# Fitting a minibinder to a primosomal protein N' domain

The site on this target, a primosomal protein N' 3' DNA-binding domain-containing protein, posed a problem of mixed chemistry. Hydrophobic side chains and exposed backbone lay among acids and bases, all of which an 81-residue minibinder had to accommodate. Every structure and outcome here was computed, with binding judged from predicted interfaces and never measured.

Target sequence: MTGETTDRLVGERRERADLSVIPPAIAREEVDSGGAVGAVAYPYRIYEMSVTVPRRFFGGRTEAYVVGVDRTRRLAVRADTVPDPETRPVEDVLVVPAELSPSAADEKAREAVFGWCLRRFSMGNAPEISIESVVEADKLFWLAERPDGDAIVDSVRGSEQPLVE

Starting binder: MDLNDGNPDNVYIDEEARKAFKTALKEIIKAVRDYVRKNPGDEDGKELLRDLEKYAKKPGNFALIRIIVPMLIFRFLRRKR

Folding the sequences together gives this model.
């Protein structure tokens, strides 16, 4: 396999990396596995955002949103809180490269919030969207190799998915 | 913290993201196909290629497939060492 194509499109395997991570709810040691558990790290940019809808007779109405942009998958996910990242050594990890620049991630966050806030506001005025804070952190997924079928474990949610059907 | 990507109402994906992944997946499959051609005795490589090609045909959950593909490659790499 060409190392340059794999590194660019998939990521760099590291025996150990110091990463700033979203604190796992499910630690690597808690993952049920028949063998050693691997890790894959995805680069996130996480936003606290405020949305103000101007009103004709009073000042605007302001709502808060928390948004995580996955800079590799090019998608935005709504969240409830901004995490406090923890820098820790992570062993046996595939570090997935970011594809979105920080400014492109900001645009994705704004677009996502715009779409979500249209469900709450019935006014004709366009909302004003502000970024209040930003943190960057990696989201970890665990690779569990198991006799009954390999699984992907979301370290933040604790959910599991089969790797192959 | 609840990054709830299991609820589609909480996930925003656009056509740019879908196109970028399709392009990347085609390039990955090409690289793996070349590897299998050069290494015809490597059964793990053949399995990887079959799995990648299966996901390339599936109109499935796009966000999930983007997690699965690097995981498949990572598993293959771990088996080599």
């Amino acid at each position: 396999m060409t190392g340059e194509t794999t590194d660019r499109l998939v990521g760099e395997r590291r025996e150990r990396a110091d990463l700033s991570v979203i604190p796992p709810a499910i630690a690597r040691e808690e993952v049920d596995s028949g063998g050693a558990v691997g890790a894959v790290a995805y680069p996130y940019r996480i936003y606290e955002m405020s949305v103000t809808v101007p009103r004709r007779f009073f000042g605007g109405r302001t709502e808060a949103y928390v948004v995580g942009v996955d800079r590799t998958r090019r998608l935005a996910v709504r969240a409830d809180t901004v995490p406090d990242p923890e820098t820790r050594p992570v062993e046996d990890v595939l570090v997935v490269p970011a594809e979105l620049s920080p400014s492109a991630a900001d645009e994705k966050a704004r677009e996502a919030v715009f779409g979500w806030c249209l469900r709450r506001f019935s006014m004709g005025n366009a909302p004003e969207i502000s970024i209040e804070s930003v943190v960057e952190a990696d989201k970890l997924f665990w690779l569990a190799e198991r006799p009954d079928g390999d699984a992907i474990v979301d370290s933040v949610r604790g959910s599991e998915q089969p790797l192959v059907e | 913290m609840d990054l709830n990507d299991g609820n589609p109402d909480n996930v925003y994906i656009d056509e740019e993201a879908r196109k970028a992944f399709k392009t990347a997946l085609k390039e990955i499959i090409k690289a793996v196909r070349d590897y299998v051609r050069k290494n015809p005795g490597d059964e793990d490589g053949k399995e990887l290629l079959r799995d990648l090609e299966k996901y390339a045909k599936k109109p499935g959950n796009f966000a999930l497939i983007r997690i699965i593909v690097p995981m498949l490659i990572f598993r293959f790499l771990r088996r080599k060492r």

The starting binder served as the first parent sequence. Substitutions always refer to the binder, and the residues named as contact partners belong to the target.

## The N-terminal loop and neighbouring helices

The first mutant combined Asp5 to Asn, Ala17 to Leu, Glu27 to Lys and Tyr55 to Glu. Asp5 and Glu27 had formed salt bridges with target Arg73 and Arg8, Ala17 had touched Arg74, and Tyr55 had hydrogen-bonded to Leu163's backbone. The combination was expected to hurt badly. Leu17 reached Leu75, but both bridges and the hydrogen bond vanished, probably a cumulative loss.

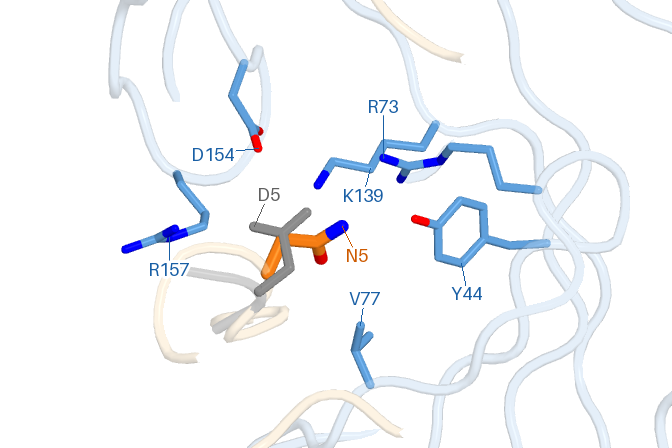
Asp5 to Asn near Arg73 and Lys139, with the old side chain gray, the new one orange and target residues blue. Dashes in these pictures mark polar contacts in a single prediction; the text follows the consensus of the predictions, so the two can differ.

Next came Ala20 to Gln, Asp51 to Thr and Phe76 to Leu, at residues that had touched target Arg74, grazed Val164 and rested on Met1, respectively. These were expected to hurt. Gln20 hydrogen-bonded to Arg74, but Leu76 lost contact and binder Glu16 lost its salt bridges, which may have outweighed the gain.

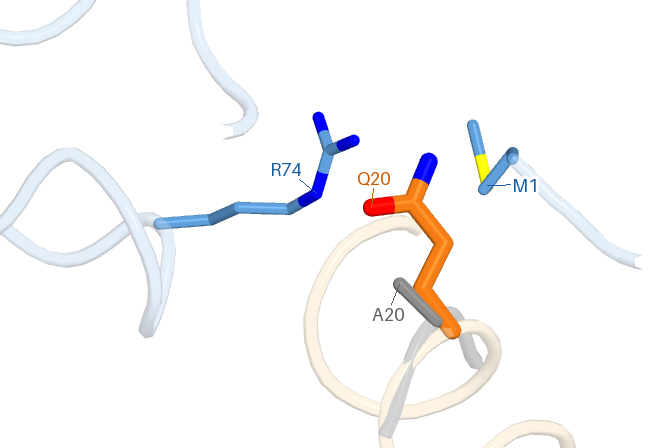
Ala20 to Gln, with target Arg74 and Met1.

Asn4 to Asp, Asp5 to Glu and Asp51 to Asn followed. Asn4 had brushed target Arg157, Asp5 had paired with Arg73, and Asp51 had grazed Val164. The trio was expected to help and became the parent sequence. Asp4 bridged to Arg157, Asn51 settled against Val164, and the longer Glu5 added bonds to Lys139 and Tyr44. Better pairing with the basic patch was a plausible reason.

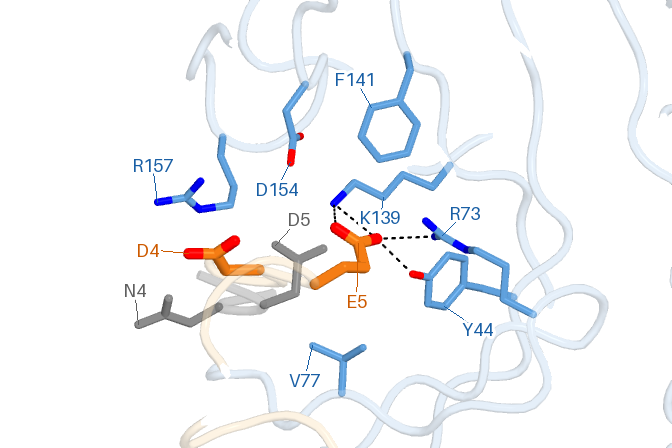
Asn4 to Asp and Asp5 to Glu among target Tyr44, Arg73, Lys139 and Arg157.

Asp4 to Glu and Glu5 to Lys altered those charge pairs, alongside Leu72 to Phe at a contact with target Leu163. This mutant was expected to hurt binding. Glu4 took over Arg73 and Lys139, Lys5 turned to Asp80, and Phe72 added Val164. The rearranged loop lost bonds at binder residues 2 and 3, perhaps the real cost.

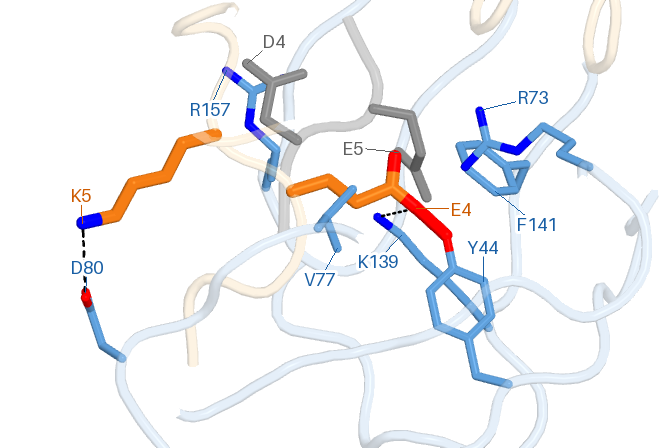
Asp4 to Glu and Glu5 to Lys near target Arg73, Asp80 and Lys139, with the old binder overlaid on the new pose.

## The face of helix 3

Arg78 to Glu was tested alone. The arginine had bridged to target Asp92 and Glu145 and hydrogen-bonded to Ala36's backbone, despite lying near Arg13. Reversing its charge was expected to hurt. Glu78 kept none of these bonds, suggesting that the two target acids mattered more here than the nearby base.

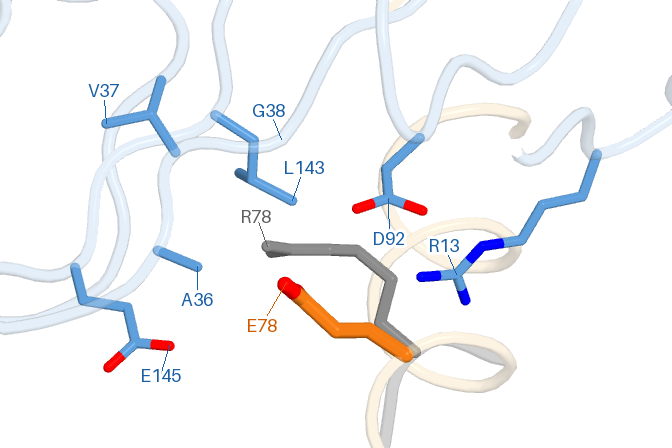
Arg78 to Glu amid target Arg13, Ala36, Asp92 and Glu145.

Another mutant carried Asp2 to Ala, Asp14 to Glu, Ala17 to Met and Phe74 to Glu. Asp2 had paired with target Arg157, Asp14 with Lys108, and Ala17 had touched Arg74. Phe74 had filled a pocket including Gly38, Val40 and Leu94. The set was expected to hurt severely. Ala2 lost its bridge, while Glu74 paired with Arg13 but left much of the pocket untouched. Placing a charge against hydrophobic side chains was probably costly.

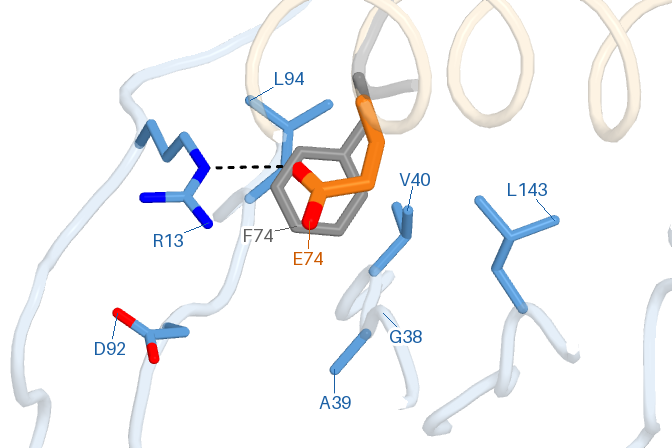
Phe74 to Glu beside target Arg13, Val40 and Leu94.

Ala63 to Asp, Ile67 to Trp, Arg78 to Asn and Arg79 to His came together. Ala63 had skimmed target Arg73, Ile67 had lain against Phe141 and Ile152, and the arginines had paired with Asp92, Glu145 and Asp150. These substitutions were expected to hurt. Asn78 hydrogen-bonded to Arg13, but the arginines' bridges disappeared and Trp67 missed Ile152, and either loss could have contributed.

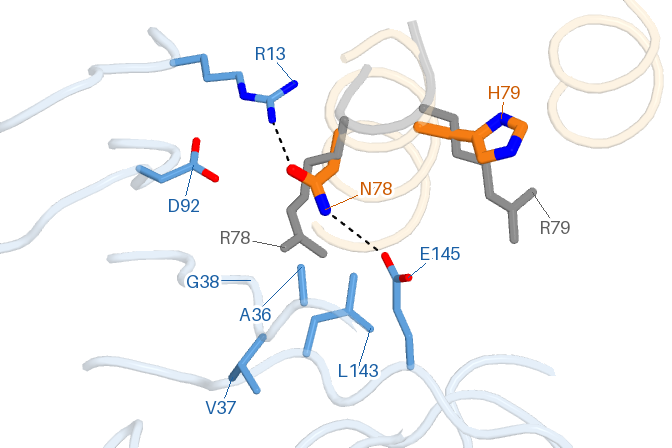
Arg78 to Asn and Arg79 to His, with target Arg13, Asp92 and Glu145.

Tyr12 to Phe removed a hydroxyl bonded to target Glu111, while Ile67 to Tyr and Phe74 to Trp enlarged the residues against Ile152 and Val40. Together they were expected to hurt. Tyr67 lost Ile152, and Trp74 reached Leu143 but gave up Arg13, Ala39 and Val93. Poorer fit or the missing hydrogen bond might have been responsible.

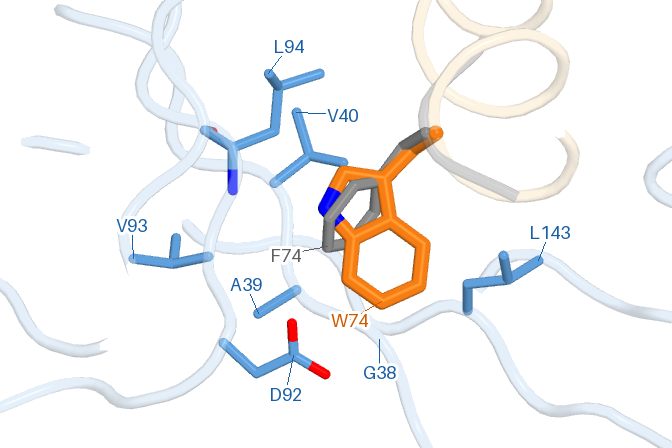
Phe74 to Trp among target Gly38, Val40, Leu94 and Leu143.

Then came Glu5 to Leu, Glu27 to Arg and Phe74 to Leu. The glutamates had bridged to target Arg73, Lys139 and Arg8, and Phe74 had occupied its pocket. Binding was expected to stay about the same, and the parent sequence was retained. Leu74 touched Gly38, Leu94 and Leu143, and Arg27 bonded to Leu9's backbone. Leu5 lost its bridges, so an acid there was apparently dispensable in this combination.

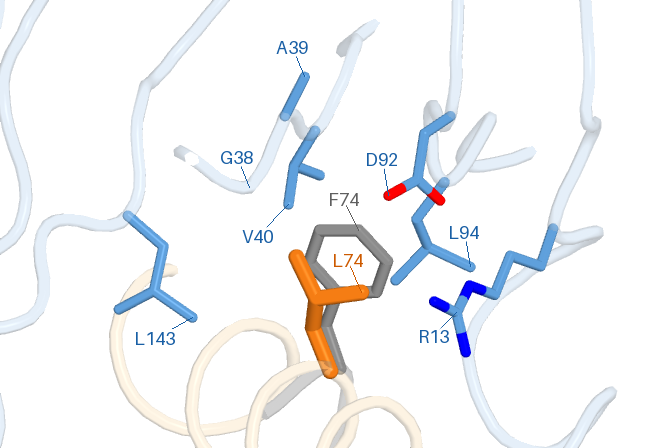
Phe74 to Leu among target Gly38, Leu94 and Leu143.

## Backbone contacts and the helix 3 pocket

Asp2 to Ser and Asp4 to Phe removed partners of target Arg157, while Asn10 to Glu altered a residue paired with the backbone of target Arg78. Little change was expected, and the parent sequence stayed. Ser2 and Phe4 made backbone hydrogen bonds with target Asp80 and Arg78, and Glu10 added a salt bridge to the latter, seemingly an even trade.

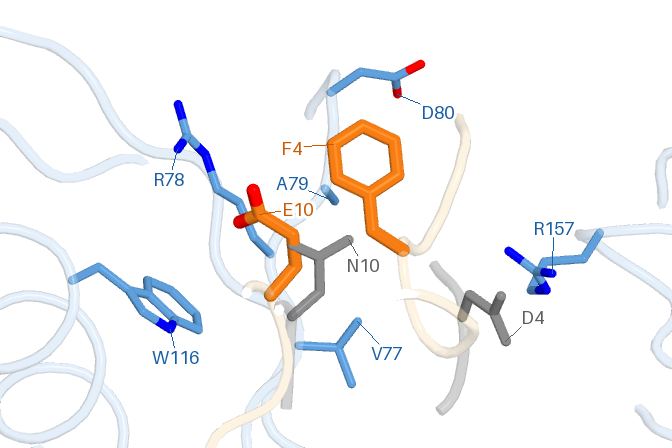
Asp4 to Phe and Asn10 to Glu near target Arg78, Asp80 and Arg157.

Ala24 to Arg, on helix 1, changed only a residue that had grazed target Leu9. It was expected to help, and this mutant became the parent sequence. Arg24 lay against Leu9 and hydrogen-bonded to its backbone, probably because the longer side chain spanned a gap that alanine could not.

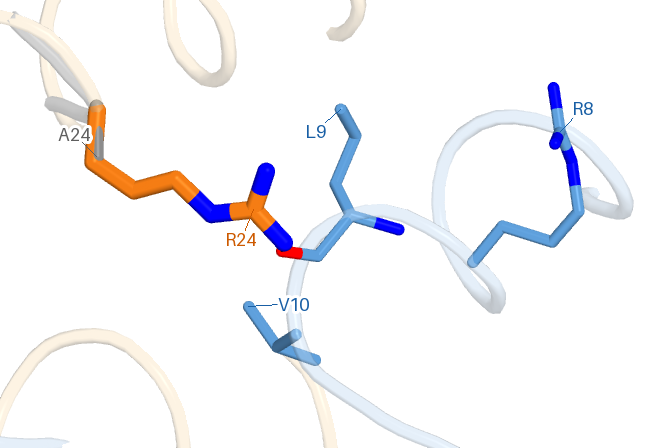
Ala24 to Arg beside target Arg8, Leu9 and Val10.

Asp9 to Glu, Leu72 to Phe, Phe74 to Gln and Arg78 to Val were combined. The old residues had brushed target Trp116, touched Leu163, filled the Val40 pocket and bridged to Asp92 and Glu145, respectively. The mutant was expected to hurt greatly. Although Gln74 found backbone hydrogen bonds with Ala39 and Asp92, these apparently could not offset losing the hydrophobic ring and the arginine's bridges.

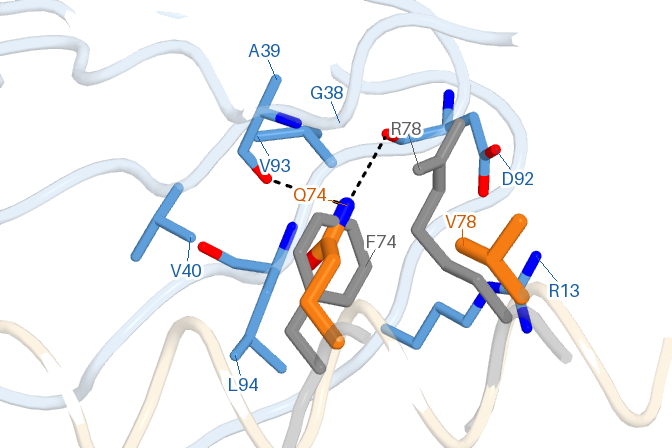
Phe74 to Gln and Arg78 to Val near target Ala39, Val40 and Asp92.

Leu3 to Gln, Arg66 to Lys and Leu77 to Tyr followed. Leu3 had nestled against target Tyr44 and Val77, Arg66 had bonded to Gln161, and Leu77 to Arg13 through its backbone. The result was expected to hurt binding. Gln3 shifted to target Arg78 and Ala79, Lys66 lost steady contact, and Tyr77 bonded to Thr6 instead. Losing the loop's hydrophobic anchor was one possible cause.

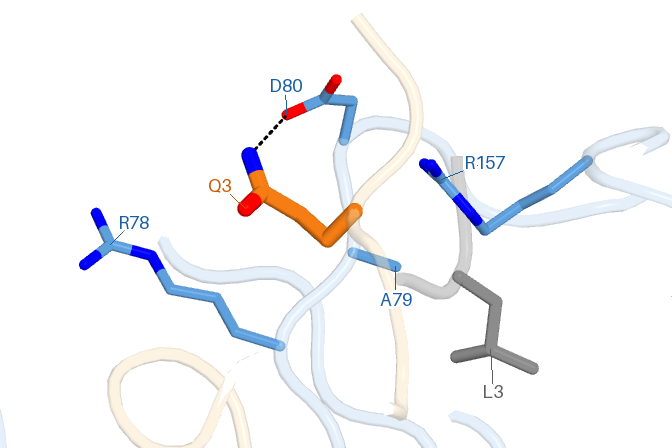
Leu3 to Gln near target Arg78 and Ala79, with the old binder overlaid on the new pose.

Glu5 to Asp, Leu72 to Ile and Arg78 to Ala altered contacts with target Arg73 and Lys139, with Leu163, and with Asp92 and Glu145, respectively. They were expected to hurt. Asp5 kept both bridges, though near acidic Asp70, and Ile72 added Val164. That left the bridges lost at position 78 as the likeliest explanation.

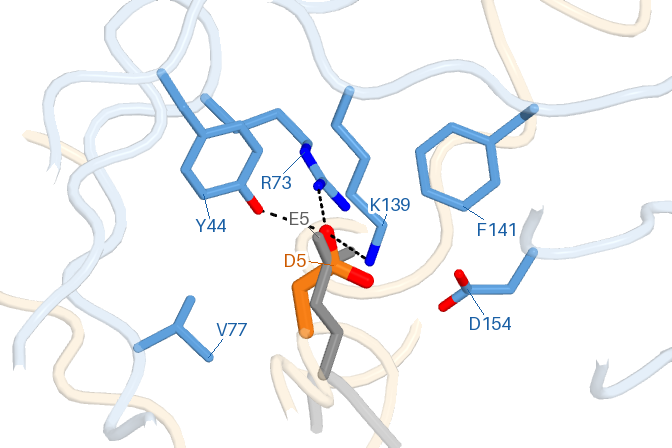
Glu5 to Asp among target Tyr44, Arg73, Lys139 and Asp154.

## Where helices 1 and 3 meet the target

Glu16 to Asp came with Leu64 to Ile, Ile67 to Leu and Pro70 to Val. Glu16 had bridged to target Arg74 and Lys108, Leu64 had touched Arg73, Ile67 had met Phe141 and Ile152, and Pro70 had touched Val10. These were expected to help, giving a new parent sequence. Those contacts persisted, except that positions 64 and 67 left Arg73, so they did not explain the gain. Removing proline may have steadied helix 3.

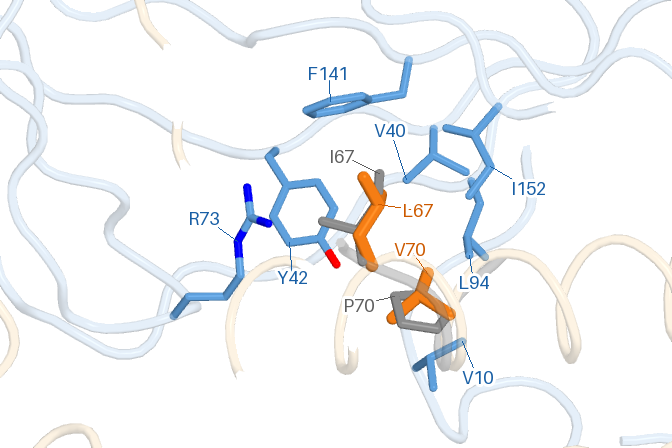
Ile67 to Leu and Pro70 to Val, with target Val10, Tyr42, Phe141 and Ile152.

The following mutant carried Arg24 to Gln, Arg66 to Ala and Ile68 to Lys. Arg24 had bonded to target Leu9, Arg66 to Thr72 and Glu99, and Ile68 had skimmed Leu163. No real difference was expected, so the parent sequence stood. Gln24 preserved the backbone bond, and Lys68's new bonds to Pro162 and Glu165 perhaps compensated for those lost at 66.

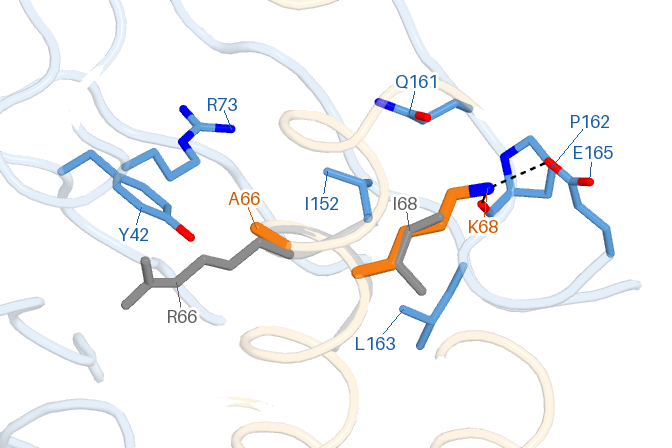
Arg66 to Ala and Ile68 to Lys, with target Arg73, Pro162 and Glu165.

Ala20 to Glu put an acid where alanine had touched target Arg74. This was expected neither to help nor to hurt, and was not kept. Glu20 sat near Glu99 without bridging to Arg74, and binder Asp16 lost its bridges, suggesting that those counted for little here.

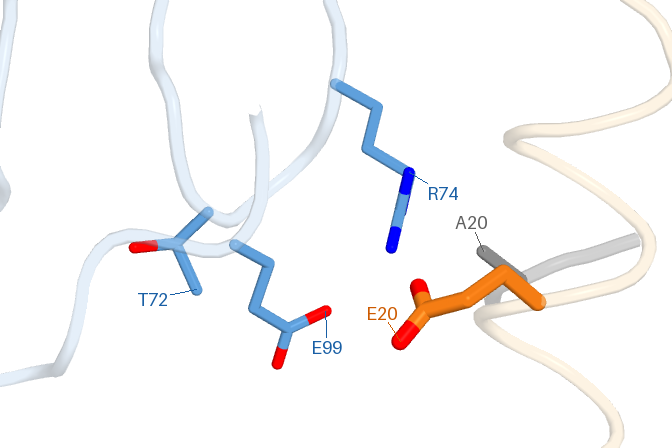
Ala20 to Glu near target Thr72, Arg74 and Glu99.

Arg24 to Tyr, Ala63 to Ser and Arg78 to Ala changed residues bonded to target Leu9, to Arg73, and to Asp92 and Glu145, respectively. The combination was expected to hurt. Tyr24 and Ser63 preserved their hydrogen bonds, pointing again to the bridges lost at position 78.

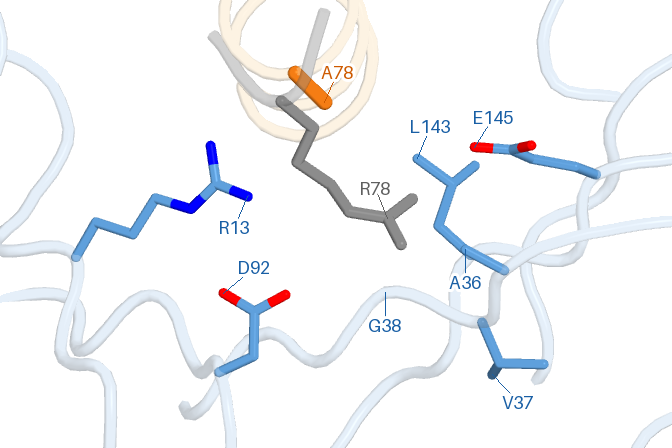
Arg78 to Ala amid target Arg13, Asp92 and Glu145.

## What the target wants from a binder

The best design carried Asn4 to Asp, Asp5 to Glu, Glu16 to Asp, Ala24 to Arg, Asp51 to Asn, Leu64 to Ile, Ile67 to Leu and Pro70 to Val. It was expected to bind far better than the start, with a confidently predicted interface.

Final binder: MDLDEGNPDNVYIDEDARKAFKTRLKEIIKAVRDYVRKNPGDEDGKELLRNLEKYAKKPGNFAIIRLIVVMLIFRFLRRKR

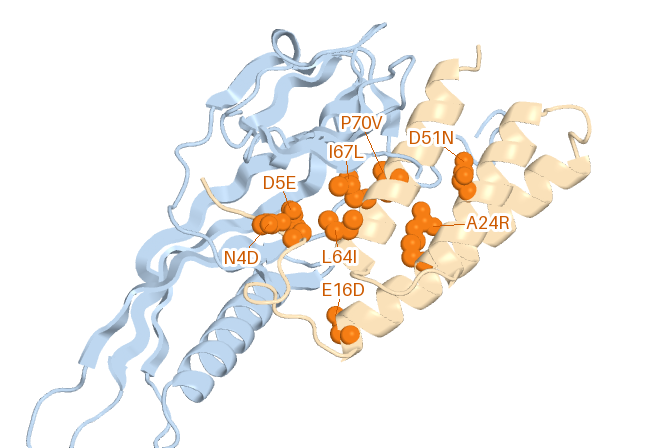
The final complex, with the target pale blue, the binder pale orange and side chains that differ from the start as orange spheres.

On the binder's helix 3, the predictions favored Arg78 facing target Asp92 and Glu145, and Phe74 in the pocket by Val40 and Leu94, where Leu was tolerated. They favored an aliphatic residue at 67, next to the untested Met71 on target Phe141 and Ile152. On helix 1, they favored a long hydrogen-bond donor at 24 reaching Leu9's backbone, with Arg helping and Gln apparently sufficient.

In the binder's loop, the preferred design kept Leu3 against target Tyr44 and Val77, with Asn10 and Tyr12 paired to the target strand. Acids at 4 and 5 suited the basic patch but could be traded for other contacts. The predictions argued against replacing Arg78 and, less directly because other substitutions came along, against polar residues or Trp at 74 and aromatics at 67.